Engineer: The target is a Peptidase M55 protein from a Chloroflexota bacterium, and the binder is a 67-residue minibinder. The site poses a mixed problem. The target's strand from Met124 to Leu128 offers backbone groups that want hydrogen-bonding partners, while Trp118, Val123, Leu138 and Val142 offer greasy surface, and Asp130 and Asp145 add negative charge. One small protein has to satisfy all of that.

Target sequence: MKILIAADMEGITGVVNWDQVTPGQSEYERFRRIMTGDVNAAVRGCFEAGASEVIVADGHNFANNILIEELDPRARLNCGTPSPFAMVQGIDTGVDGVVFVGYHARAGATDAILNHTWSSKSVMNLWLNDTLTGEIGLNASVAGDFNAPVLMISGDAAACAEAKALLGEVETAVVKRAAGGRHSAT

Starting binder: RRYRLQLYLRFNDEDYEITIELSDDDIIVTIRSDDDFDFRPDDDDDLDDEVEDFIFQLAPLLIFLRR

The two are predicted to dock like this:
């Protein structure tokens, strides 16, 4: 069983604002480590569940966020841009299932942390075949074209709810919740 | 397979409606501006550079949506 972990950064444990996921900002390097830690937990979970091969696709920004020196050495890493399949690079290699790690809800979602679709400033809404969606729906559609179901998602409550609504049977790991819009920093 | 991607974008207080239709060998891009509901396809030369750059950044996604 070959699993693709499609990783994003906005939905990673402890991420609540843009400074934590923006290169050059003071918190960014710390949250690269936390992102790599969340990915490593997913890698271990995949192998414990009987995976024989795990590919990780770094899907945030320029795809260079995961710390290769700290990534579980059993996993292969797809990083850097451009790539033919972007956030799901590796999907064309005979993947049996996909795991979304650190995902976020679509542009226009309510009660969501850092929700957006591709650009937080420019994309207001996106529809795929008349279905209002975001990166969850788009990446799941690409994976479905390769006969690779999305097995699990981790992110905030809004992202997990969006995945359940779009995909039905998907395992969720809610790592955070928004409080009246954005997650409040206390 | 056929995909229809529709986007509602906002650049510099202007709204754009972009429709991308993907079929076997074709990609068709239609762009509408909010400040002019009279769609004018030959006005692509007047398209804001930021919008054009954003559309070109979508090219990798368009490739795998065609599959």

Analyst: The starting binder answers with a strand, residues 3 to 11, that pairs with the target's strand, and a helix whose greasy side chains lie over Trp118, Phe85 and Val142. Structures and binding changes alike are what a computational model predicts; nobody has observed them. The reference is the best design so far, which for now is the starting binder.

Engineer: Position 8 is in the middle of the binder's strand. With respect to the target, does the Y8R variant bind more tightly than the reference?

Analyst: Yes, it is predicted to bind more tightly, so it becomes the reference. Tyr8 pairs backbone to backbone with the target's Met124 and Asn125, and its ring lies on Met124, Asn125 and Trp127. Arg8 keeps the pairing but touches only Met124 with its side chain. Fewer contacts don't explain a gain; one inference is that a positive charge suits a target surface that carries acids.

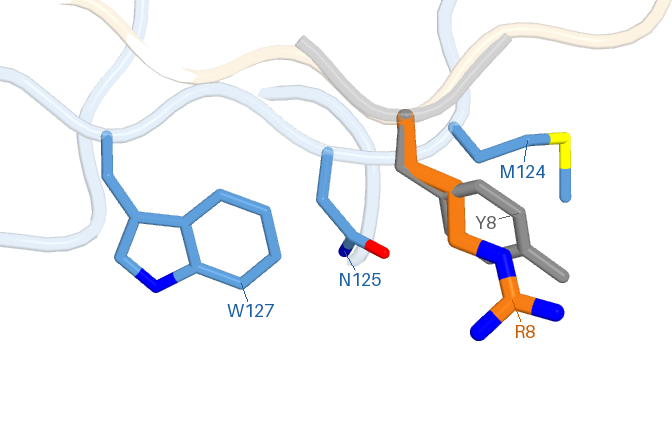
Y8R in close-up, with the old side chain in gray, the new one in orange, and the target's Met124, Asn125 and Trp127 in blue. Here and below, any dashes link polar atoms that lie close in one sampled model; the discussion ignores those that don't recur across predictions.

Engineer: Next, a pair of edits on the same strand, L5W with R10F. Keep or toss, binding-wise?

Analyst: Toss; predicted binding is far worse, and the Y8R design stays the reference. There, Leu5 rests on the target's Leu126, while Arg10 pairs through its backbone with Ser122 and lays its side chain on Met124. With both edits, the model can't settle on a placement for the binder. Tryptophan may be too bulky for Leu5's place, but the edits come together, so neither can be blamed alone.

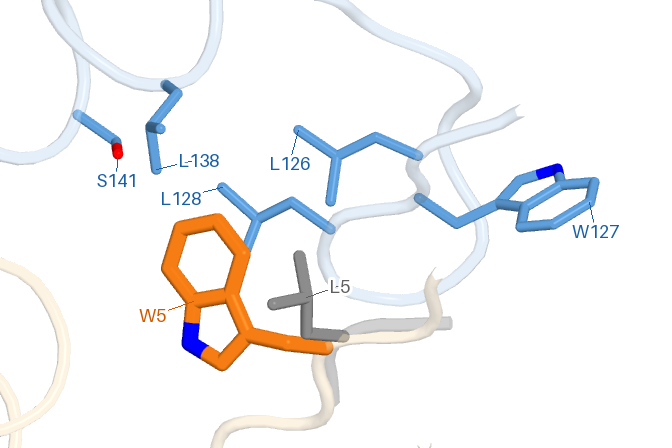
L5W in close-up, with the target's Leu126, Trp127, Leu128, Leu138 and Ser141.

Engineer: Over to the helix. What would you expect if F54Y were applied to the binder and then tested against the target?

Analyst: Expect much stronger binding, probably; F54Y joins the reference. Tyr54 covers the target's Trp118 and Val123 just as Phe54 does. Around it, the binder's Glu50 gains a hydrogen bond to Ser122, Gln57 reaches Trp118 and Leu5 reaches Leu128, while Phe11, Leu61 and Phe64 each give up a contact. The likely reason is that tyrosine keeps the aromatic ring and adds a hydroxyl that tolerates a partly polar setting, though the model shows no hydrogen bond from it here.

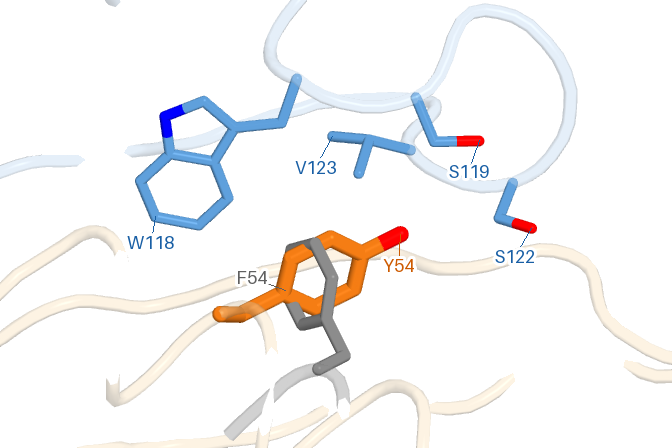
F54Y in close-up, with the target's Trp118, Ser119, Ser122 and Val123.

Engineer: One turn further along the helix is position 58. Does the L58M variant bind more tightly than the reference?

Analyst: No; predicted binding is much weaker, and the reference stands. Leu58 and Met58 both sit against the target's Trp118, and the only listed loss is elsewhere, where the binder's Tyr3 lets go of Leu128. That is too little to explain so large a drop. Methionine's more flexible chain may be a poorer match for this spot, but that is a guess.

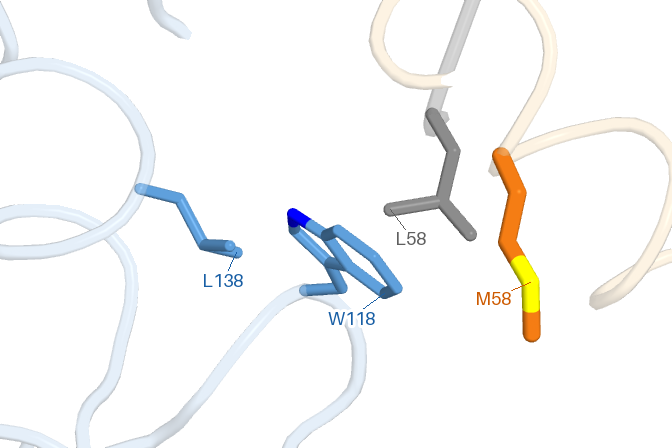
L58M in close-up, with the target's Trp118 and Leu138.

Engineer: I63L, near the end of the helix: keep or toss, binding-wise?

Analyst: Either. Computed binding is about the same, so the reference is left unchanged. Ile63 touches the target's Pro84 and Phe85, and Leu63 touches the same pair. The two side chains are equal in size and equally greasy, which probably accounts for the tie.

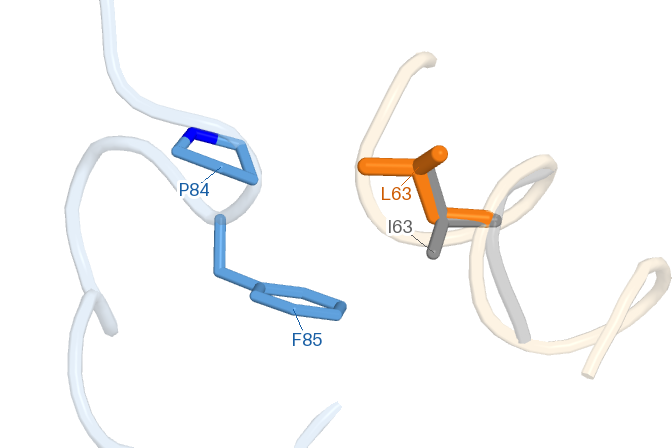
I63L in close-up, with the target's Pro84 and Phe85.

Engineer: Now L5A on the strand together with E50Y on the helix. What would you expect of that variant?

Analyst: Expect weaker binding, likely, so the reference holds. Leu5 covers the target's Leu126 and Leu128; Ala5 only grazes that patch. Glu50 has a hydrogen bond to Ser122, and Tyr50 loses it, leaving faint contact. The binder's Leu61 picks up Leu128 and Leu138, evidently without making up the difference. Alanine is probably too small to cover the leucines, but the share owed to each edit is unknown.

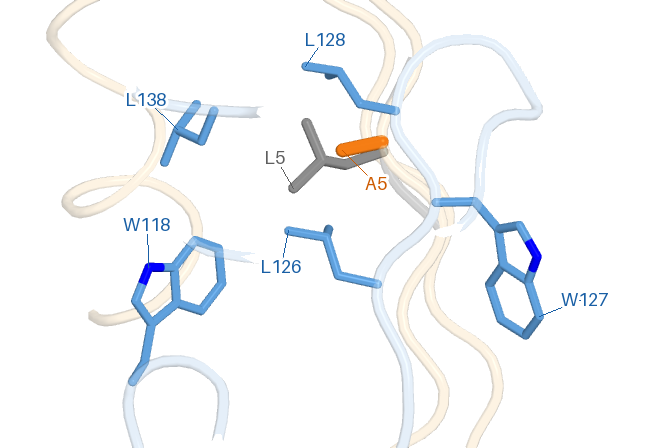
L5A in close-up, with the target's Trp118, Leu126, Trp127, Leu128 and Leu138.

Engineer: Position 7 is on the strand too. Does the L7E variant bind more tightly than the reference?

Analyst: No; the model predicts much weaker binding, and the reference stays put. Leu7 nestles against the target's Trp118 and Leu126. With Glu7 the model finds no placement it trusts. The inference is simple: a negative charge is a poor partner for such greasy neighbors.

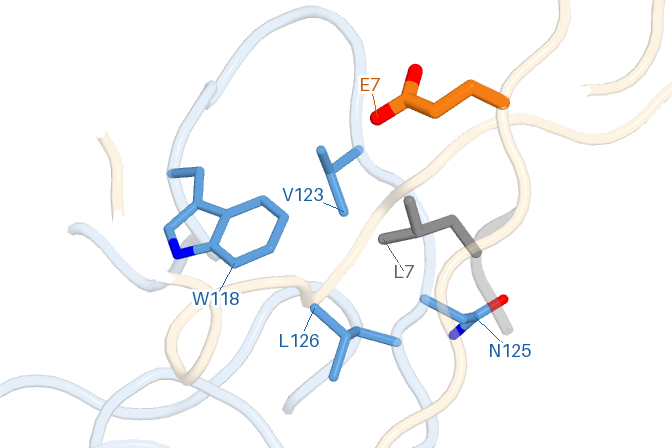
L7E in close-up, the variant laid onto the earlier design's pose, with the target's Trp118, Val123, Asn125 and Leu126.

Engineer: R1H in the loop at the start of the chain, plus L61I on the helix: keep or toss?

Analyst: Toss; predicted binding worsens by a wide margin, and the reference remains. Arg1 forms a salt bridge with the target's Asp145, whereas His1 holds no steady contact. Leu61 lies on Val142, and Ile61 shifts to Leu138. Tyr54 gains hydrogen bonds to Ser119 and Ser122 but leaves Trp118, as does Gln57, and Glu50 loses its bond to Ser122. Losing the charge pair plausibly hurts, though the edits can't be separated.

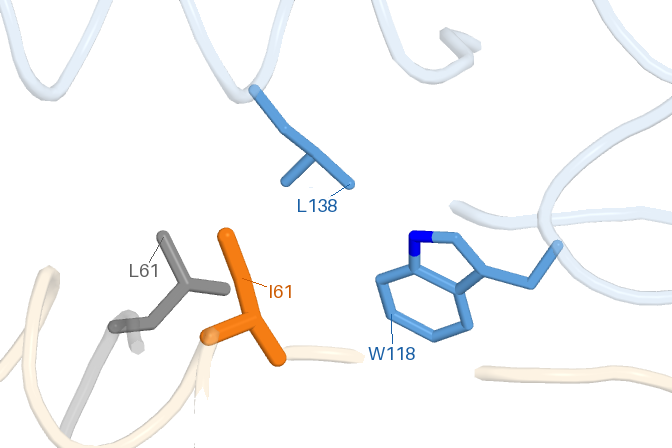
L61I in close-up, the old binder laid onto the new pose, with the target's Trp118 and Leu138.

Engineer: Back to position 8, this time R8D. What would you expect?

Analyst: Expect much weaker binding, likely; the reference keeps Arg8. Arg8 and Asp8 both pair through the backbone with the target's Met124 and Asn125, and both have a further hydrogen bond to Asn125. The side chain moves from Met124 to Asn125 and Trp127. Elsewhere, Tyr3 loses its hydrogen bond to Asp145, Gln57 leaves Trp118 and Pro60 leaves Val142. Reversing the charge probably suits this acid-bearing surface badly, in line with the gain from Y8R.

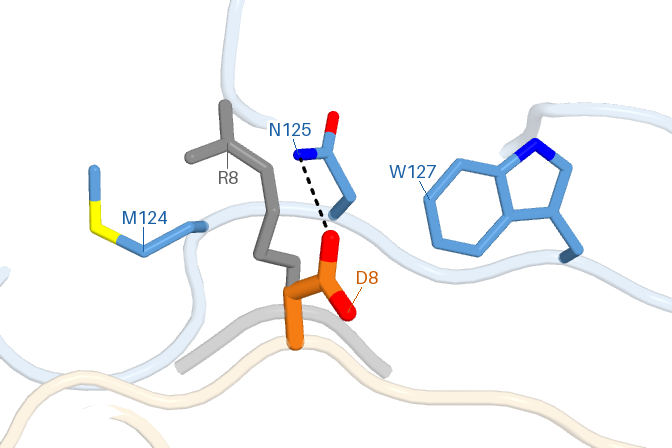
R8D in close-up, with the target's Met124, Asn125 and Trp127.

Engineer: F64R puts a charge near the helix's end. Does it bind more tightly than the reference?

Analyst: No; binding is predicted to be far weaker, so Phe64 stays in the reference. Phe64 lies against the target's Asp145 and Phe146. Arg64's side chain makes a hydrogen bond to the backbone of Asp145 and still touches that residue, but Phe146 is abandoned. The new bond apparently doesn't repay the lost aromatic contact.

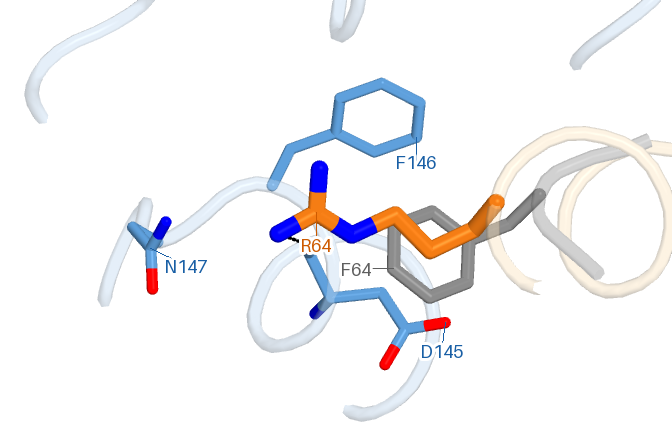
F64R in close-up, with the target's Asp145, Phe146 and Asn147.

Engineer: R4S, near the start of the strand: keep or toss, binding-wise?

Analyst: Toss; predicted binding worsens, and the reference is unchanged. Arg4 pairs through its backbone with the target's Asn129 and forms a salt bridge with Asp130. Ser4 keeps the backbone pairing but is too short and uncharged to replace the salt bridge, which is the likely cost. The binder's Arg8 also loses its extra hydrogen bond to Asn125.

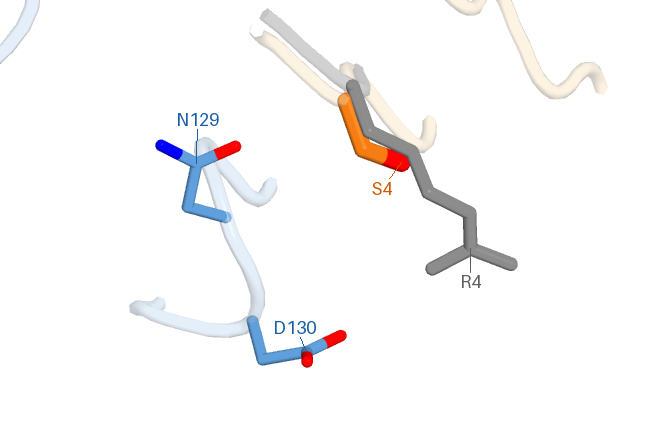
R4S in close-up, with the target's Asn129 and Asp130.

Engineer: L5Q revisits position 5 with a single edit. What would you expect?

Analyst: Expect much weaker binding, likely; the reference keeps Leu5. Leu5 covers the target's Leu126 and Leu128, and with Gln5 the model no longer commits to any pose. A polar amide is probably a poor match for that leucine surface.

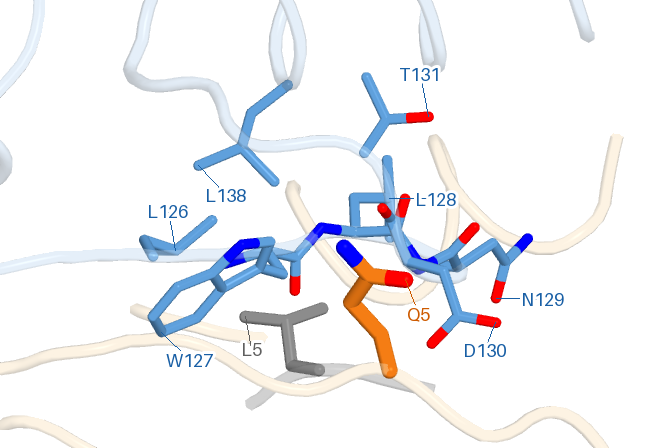
L5Q in close-up, the variant laid onto the earlier design's pose, with the target's Leu126, Trp127, Leu128, Asn129, Asp130, Thr131 and Leu138.

Engineer: And F11N, at the strand's far end: does it bind more tightly than the reference?

Analyst: No; predicted binding is much weaker, and the reference doesn't change. Yet Phe11 only brushes the target's Ser122, and Asn11 touches nothing steadily, while Leu61 gains Leu138. These contacts don't explain the drop. Phe11 may matter more to the binder's own greasy core, but that is conjecture.

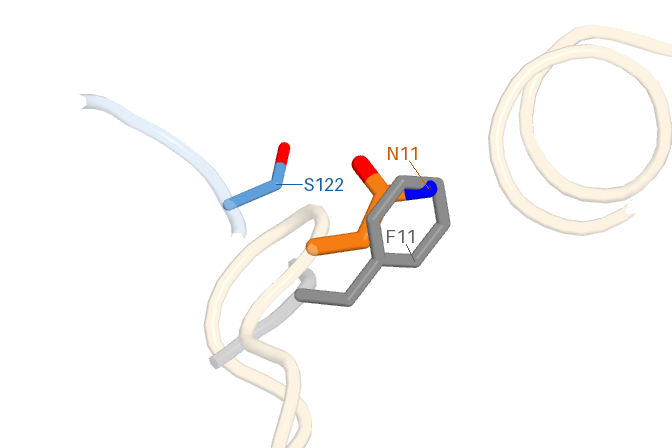
F11N in close-up, with the target's Ser122.

Engineer: Q6I and L9V together, both on the strand. Keep or toss?

Analyst: Keep; binding is predicted to improve, and both edits enter the reference. Ile6 retains Gln6's backbone pairing with the target's Trp127 and its contact with that side chain. Val9 stays on Val123, as Leu9 does. Leu7 also reaches Val123, and Tyr54 gains a hydrogen bond to Ser122. A greasy side chain plausibly suits Trp127 better than a polar one, but the gain belongs to the pair.

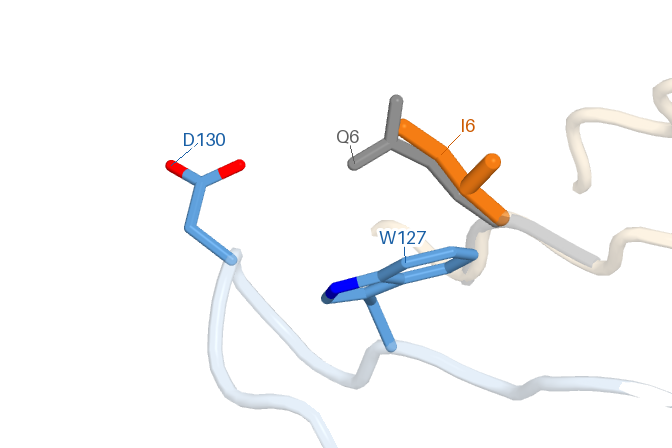
Q6I in close-up, with the target's Trp127 and Asp130.

Engineer: Position 58 again, now L58W. What would you expect?

Analyst: Expect much weaker binding, likely; the reference keeps Leu58. Leu58 touches the target's Trp118, and Trp58 adds Leu138 and Val142. Arg8 and Val9 gain contacts as well, but Leu5 leaves Leu126 and Tyr54 loses its hydrogen bond to Ser122. The larger side chain probably disturbs its surroundings more than its added contacts help.

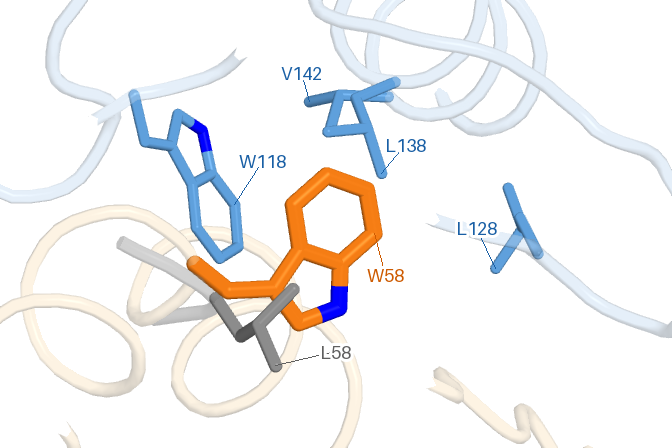
L58W in close-up, with the target's Trp118, Leu128, Leu138 and Val142.

Engineer: So which design stands as the overall best?

Analyst: The one carrying Y8R, F54Y, Q6I and L9V, with predicted binding far stronger than the starting binder's.

Final binder: RRYRLILRVRFNDEDYEITIELSDDDIIVTIRSDDDFDFRPDDDDDLDDEVEDYIFQLAPLLIFLRR

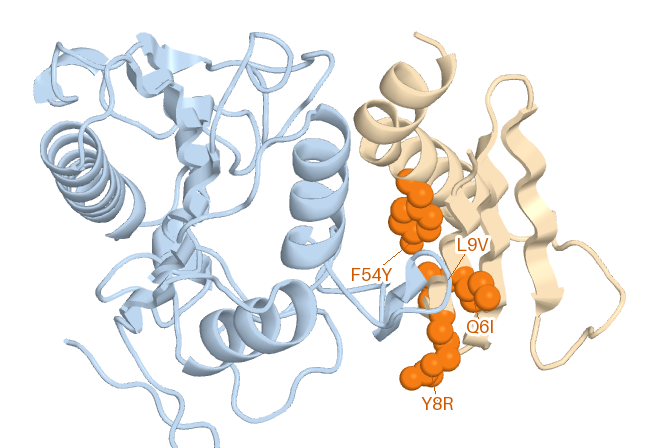
The whole final complex, with the target in pale blue, the binder in pale orange, and the side chains that differ from the start as orange spheres.

Engineer: What does this target want from a binder, then?

Analyst: The predictions favor a strand that pairs with the target's strand and carries the right side chains. Position 5 wants leucine over Leu126 and Leu128: glutamine fails alone, and alanine and tryptophan fail in company. Position 7 wants a greasy residue, not an acid. Position 8 favors arginine over tyrosine, and strongly over aspartate. Arginine at position 4 earns its place beside Asp130, and Arg1 probably does likewise beside Asp145. Isoleucine at 6 and valine at 9 are favored as a pair.

On the helix, position 54 wants tyrosine against Trp118 and Val123, position 58 wants leucine rather than methionine or tryptophan, and position 64 wants phenylalanine rather than arginine. Position 63 accepts isoleucine or leucine. Phe11 is best left alone, though its contacts don't say why. Above all, avoid placing charge or polarity against the greasy patches, and don't assume that keeping or adding contacts means better binding: L58M and L58W both argue against it.